# Reviewing a nanobody interface with an archaeal G domain protein

The target is a G domain-containing protein from Nanoarchaeota, possibly represented here by a single domain.

Target sequence: MEKERKGTGRSIKLIEKSGDILISIIGIENSGKSYFLRKFTNANVEVSEIPFSTQEPAIGTIFYNGVYYQFVEIPSTFKRVYRTILSSSDFYILILDTRKDLKEQIDRVNDFCRGIVEFSLDEGNRNYLIIYNKYDDFKDTKIEELLEKIIENKDLIRVFPWNSNHAVILKKGSKIKDFIEKANKKLMEAFKYAKVTRNQKVLKAGLEFELSDLDIVEIKTKF

Starting nanobody (VHH, 119 residues): QVQLQESGGGLVQAGGSLRLSCAASGTTIKYELMGWYRQAPGKQREWVAGINSGGNAIYADFVKGRFTISRDNAKNTVFLQMNSLKPEDTAVYYCNRGMGPNPPSNDPWGKGTQVTVSS

The site spans target strands carrying Phe63, Tyr64, Phe160 and Ile216, and loops carrying Asn65, Trp162 to Asn165, and Leu214. Numbering is sequential along each chain and follows no antibody scheme.

All structures and binding outcomes here come from computation rather than experiment. Each variant is built on the best design so far and compared with it.

## CDR2 and the neighboring loops

The first variant pairs A57L with I58Y in CDR2. Binder Ala57 only grazes target Thr197 and Ile216, while Ile58 rests against target Trp162, Asn163 and Ile216. Computed binding goes down sharply, and the swaps are dropped. The model cannot place the nanobody reliably, perhaps because the larger side chains lack room.

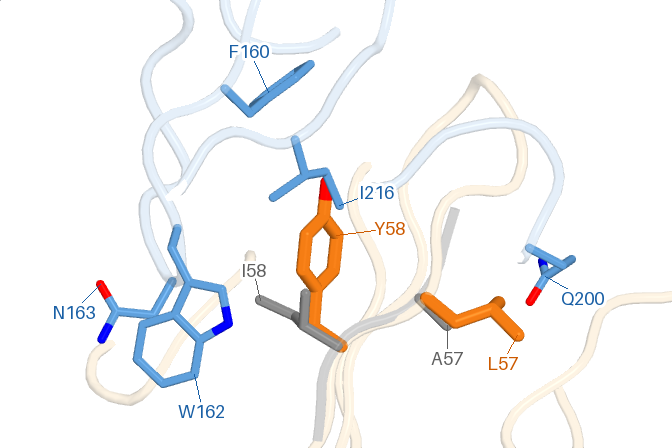
A57L and I58Y are laid onto the earlier pose, with old side chains gray, new ones orange, and target residues including Trp162, Asn163 and Ile216 blue. Here and below, any dashes link polar atoms that lie close in one sampled model; only those that persist from model to model count as bonds in the text.

Next come N52M and P101L. Binder Asn52 hydrogen-bonds to the backbone of target Leu214, and Pro101 in CDR3 leans on target Asn163. The pair is predicted to be strongly deleterious. No dependable complex emerges, and methionine's lack of a hydrogen-bond donor is one possible cause.

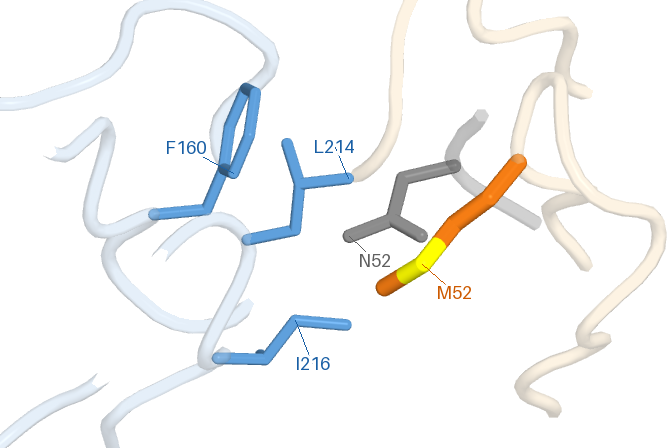
N52M is shown near target Phe160, Leu214 and Ile216.

L33D and Y59P replace CDR1's Leu33, which lies against target Phe160 and Asn165, and CDR2's Tyr59, which brushes target Trp162. By the model, this variant is far less likely to bind. Its placement is uncertain. Burying a charge beside a phenyl ring could be costly, as could proline's constraint on the backbone.

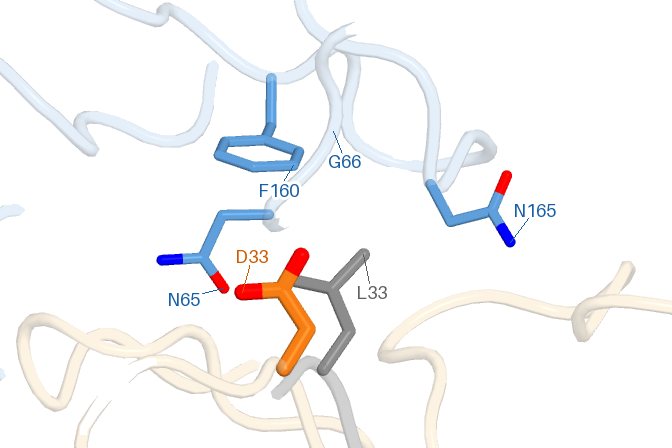
L33D is shown among target Asn65, Gly66, Phe160 and Asn165.

Y31R and G98D alter CDR1 and CDR3. Binder Tyr31 contacts target Tyr64, Glu144 and Glu148, while Gly98 just reaches target Asn165. Predicted affinity decreases. Arg31 keeps the Tyr64 and Glu148 contacts but forms no salt bridge. Asp98 presses on Asn165, which loses its hydrogen bonds to the binder backbone at Met99, Gly100 and Asn102. That loss may explain the decline, though neither swap is tested alone.

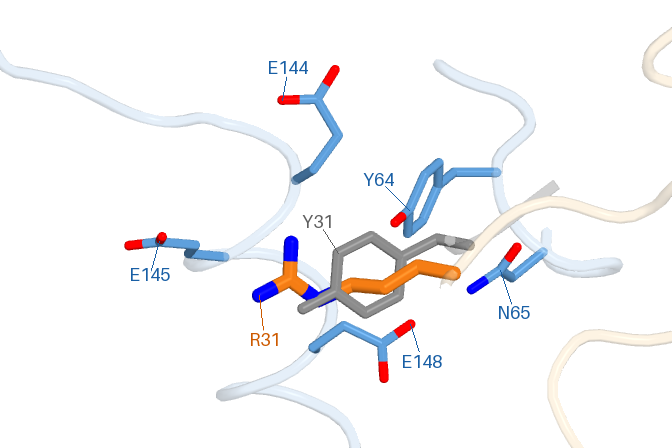
Y31R is shown beside target Tyr64, Glu144 and Glu148.

With N52V and P101N, the contacts at stake are again binder Asn52's bond to target Leu214 and Pro101's contact with target Asn163. Computed binding goes down steeply, so the starting design remains the best so far. The model finds no convincing arrangement. Valine, like methionine, cannot supply the amide's hydrogen bond, although both variants also remove the proline.

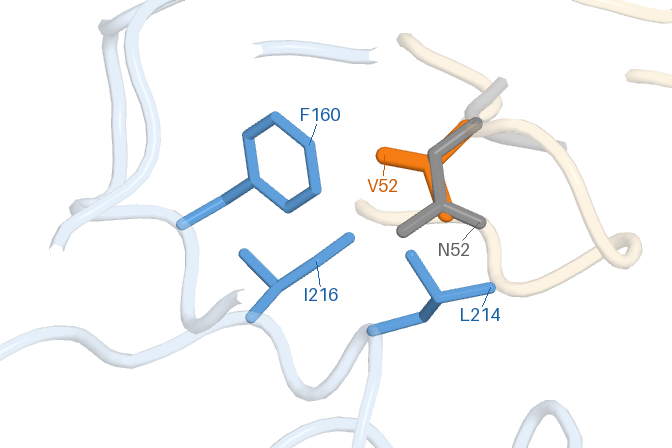
N52V is shown with target Phe160, Leu214 and Ile216.

## The surface around target Phe160 and Ile216

I58T and M99L change two binder residues that touch target Ile216. Ile58 also meets target Trp162 and Asn163, while Met99 covers target Phe160 and bonds through its backbone to Asn165. Predicted affinity increases, and both swaps are carried forward. Thr58 stays against Trp162 and Ile216 and adds a hydrogen bond to the Trp162 backbone. Leu99 preserves methionine's contacts, and binder framework residue Trp47 now reaches Trp162. Threonine's hydroxyl plausibly helps by pairing with exposed backbone, but leucine may contribute too.

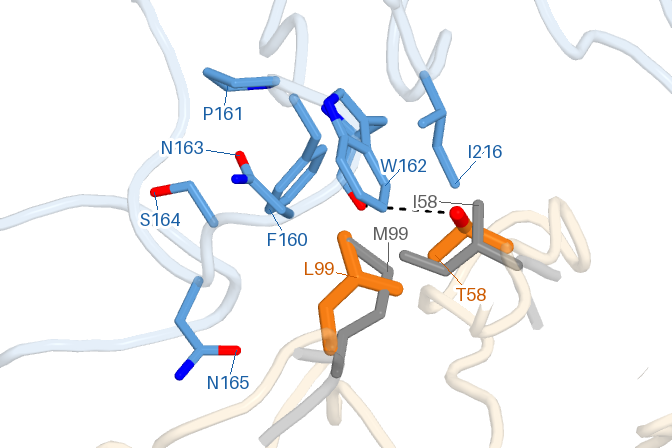
I58T and M99L are shown against target Phe160, Trp162, Asn165 and Ile216.

T27Y and A57V involve CDR1's Thr27, which has no consistent target contact, and Ala57, which skims target Thr197 and Ile216. The pair is predicted to be deleterious and is set aside. Tyr27 finds no steady partner and Val57 still only skims the target, so the contacts do not explain the result.

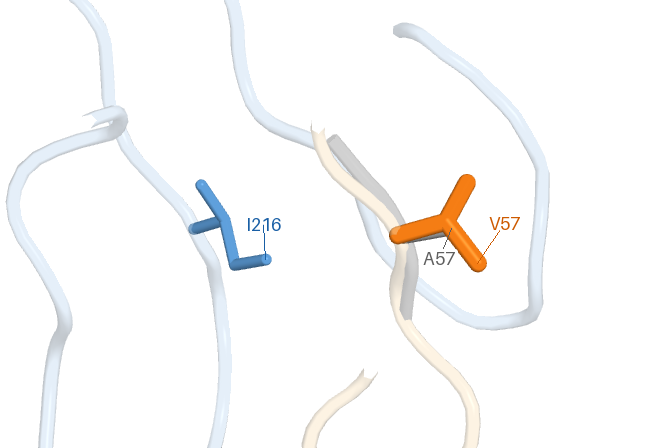
A57V is shown next to target Ile216.

G54N and N56F both fall in CDR2. Binder Gly54 lightly touches target Leu214. Asn56 nestles against target Thr197, Arg198 and Ile216 and hydrogen-bonds to the backbones of Asn199 and Leu214. Predicted affinity decreases greatly. No reliable pose remains, possibly because phenylalanine is bulky and cannot make those bonds.

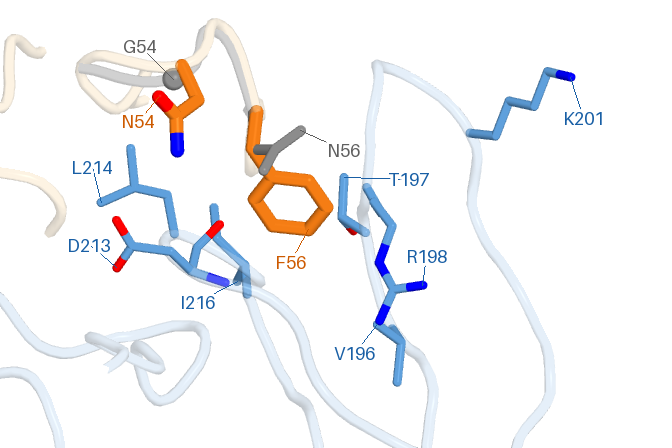
G54N and N56F are laid onto the earlier pose near target Thr197, Arg198, Leu214 and Ile216.

N52D and G54A both face target Leu214, which binder Asn52 hydrogen-bonds to and Gly54 grazes. The model rates this variant much less likely to bind and cannot settle on a placement. Aspartate has nearly asparagine's shape but cannot donate to a backbone carbonyl, a shortcoming that would fit every swap tried at position 52.

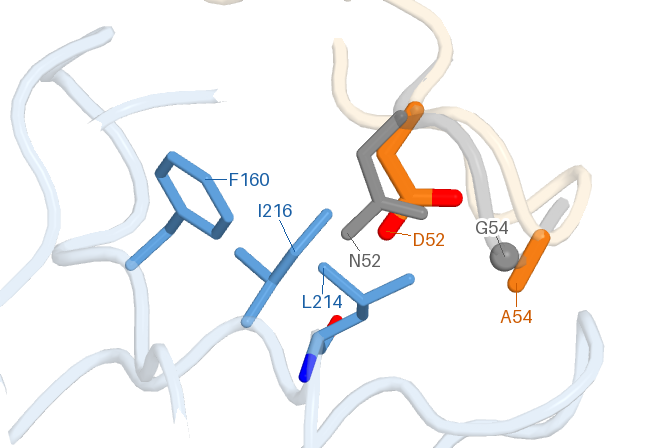
N52D and G54A are shown by target Phe160, Leu214 and Ile216.

T58V and L99F replace binder Thr58, bonded to the backbone of target Trp162, and Leu99, seated on target Phe160 and Ile216. Computed binding goes down markedly, leaving the I58T and M99L design as the best so far. Val58 still touches Trp162 but loses the hydrogen bond and the Ile216 contact, and binder Trp47 parts from Trp162. Phe99 keeps leucine's contacts and also lies against target Asn165. Since valine resembles threonine in size, the missing hydroxyl is a suspect, though the larger ring at 99 may also disturb the fit.

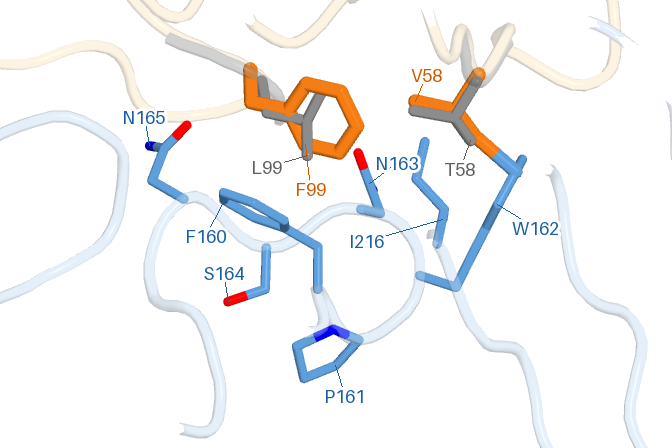
T58V and L99F are shown with target Phe160, Trp162, Asn165 and Ile216.

L33Q and G54A change binder Leu33, which rests on target Phe160 and Asn165, and Gly54, at the fringe of target Leu214. The combination is predicted to be beneficial, and both swaps are kept. Gln33 lies against target Asn65 and Phe160 and hydrogen-bonds to the backbones of Gly66 and Asn165. Ala54 settles onto Leu214. Binder Trp47 gains contact with target Asn163, and the Pro101 backbone bonds to Asn165. Glutamine's long, neutral side chain may suit a spot where a ring borders exposed backbone, and alanine's methyl may fill a small gap.

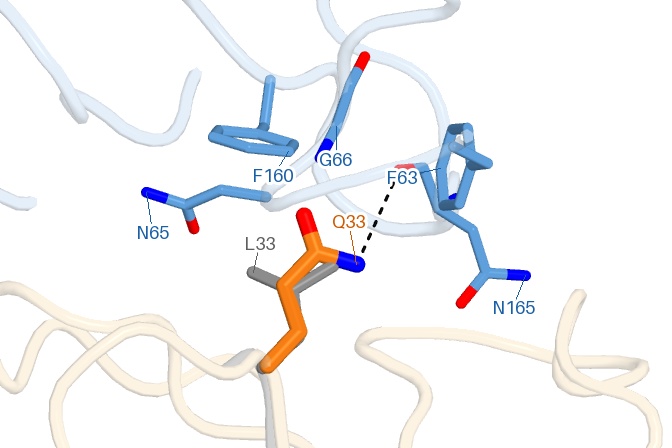
L33Q is shown among target Asn65, Gly66, Phe160 and Asn165.

## The CDR2 and CDR3 sides of the site

N56K comes with G100A. Binder Asn56 now bonds to the target backbone at Asn199, Gln200 and Leu214, and the Gly100 backbone bonds to target Asn165. Predicted affinity decreases sharply. The complex is too uncertain to interpret, but lysine may be too long for asparagine's niche, or CDR3 may need glycine's flexibility.

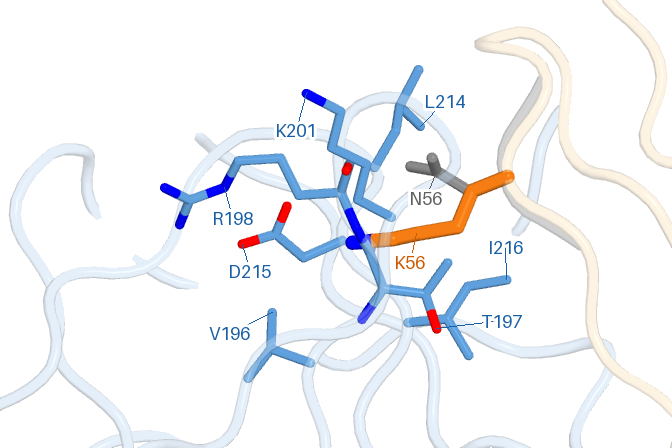
N56K is laid onto the earlier pose beside target Thr197, Arg198, Leu214 and Ile216.

A57L and Y59L alter light contacts, those of binder Ala57 with target Thr197 and Ile216 and of Tyr59 with target Trp162. This pair is predicted to be highly deleterious and is discarded. The leucines make the same faint contacts, which leaves the drop unexplained.

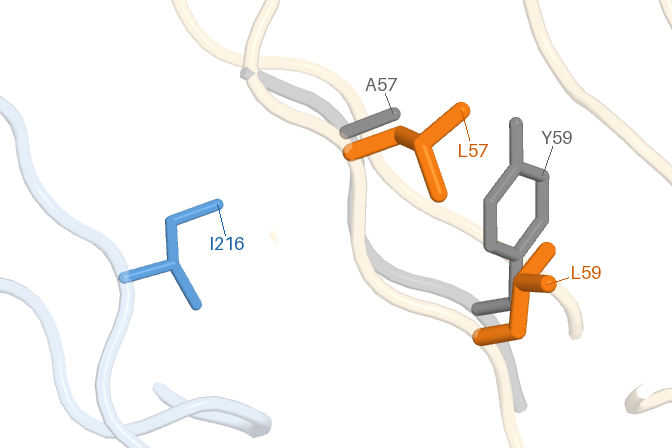
A57L and Y59L are shown with target Ile216.

G98D and L99R are neighbors in CDR3. Binder Gly98 brushes target Asn165, while Leu99 sits on target Phe160 and bonds through its backbone to Asn165. Computed binding goes up, making this the best design so far. The nanobody shifts: Arg99 forms a salt bridge with target Glu144, and Asp98 meets target Phe63 and hydrogen-bonds to Asn165. Binder Tyr31 trades its packing against target Tyr64 and Glu144 for a backbone bond to Tyr64, and Gln33 loses its bond to target Gly66. G98D also appears in the less favorable Y31R variant, so its effect may depend on the surrounding residues and pose.

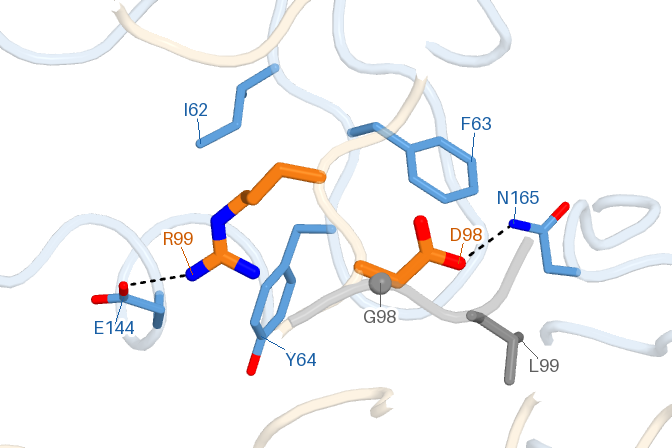
G98D and L99R are shown near target Phe63, Glu144 and Asn165, with the old binder laid onto the new pose.

N56E and Y59I replace binder Asn56, still bonded to target Asn199, Gln200 and Leu214, and Tyr59, now paired backbone to backbone with target Trp162. By the model, binding becomes far less likely, and neither swap is kept. No trustworthy pose is found. Glutamate's extra length, charge and lack of a donor probably suit this backbone-lined niche poorly.

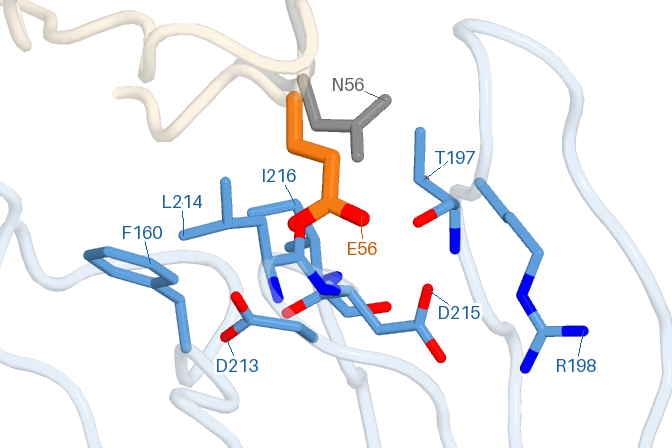
N56E is laid onto the earlier pose near target Thr197, Arg198, Leu214 and Ile216.

## The whole interface

The overall best design carries L33Q, G54A, I58T, G98D and M99R. Its predicted binding is far better than the starting design's, and its interface is modelled with confidence.

Final sequence: QVQLQESGGGLVQAGGSLRLSCAASGTTIKYEQMGWYRQAPGKQREWVAGINSAGNATYADFVKGRFTISRDNAKNTVFLQMNSLKPEDTAVYYCNRDRGPNPPSNDPWGKGTQVTVSS

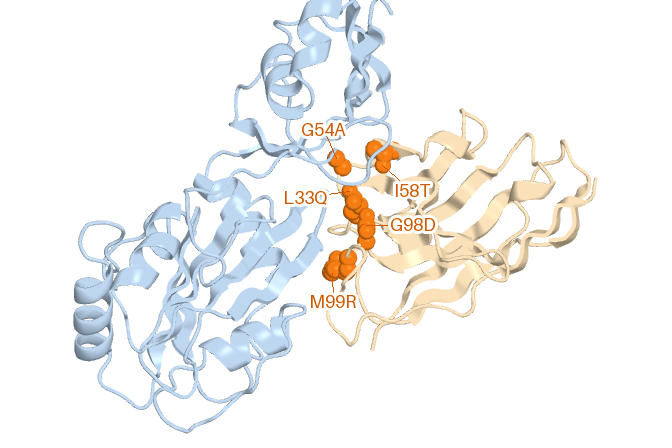
The final complex is shown with the target pale blue, the binder pale orange and the side chains that differ from the start as orange spheres.

The predictions favor neutral polar side chains that hydrogen-bond to the target's backbone. In the final pose, binder Asn52 reaches target Leu214, Asn56 reaches Asn199, Gln200 and Leu214, Gln33 reaches Asn165, and Thr58 reaches Ser164 while resting on Trp162. They also favor a small Ala54 against target Leu214, and Asp98 together with Arg99, facing target Asn165 and Glu144 respectively.

Because every swap comes paired with another, preferences at single positions are inferences. With that caution, the predictions argue against replacing binder Asn52, Asn56, Tyr59 or Pro101, enlarging Ala57, or placing a negative charge at position 33.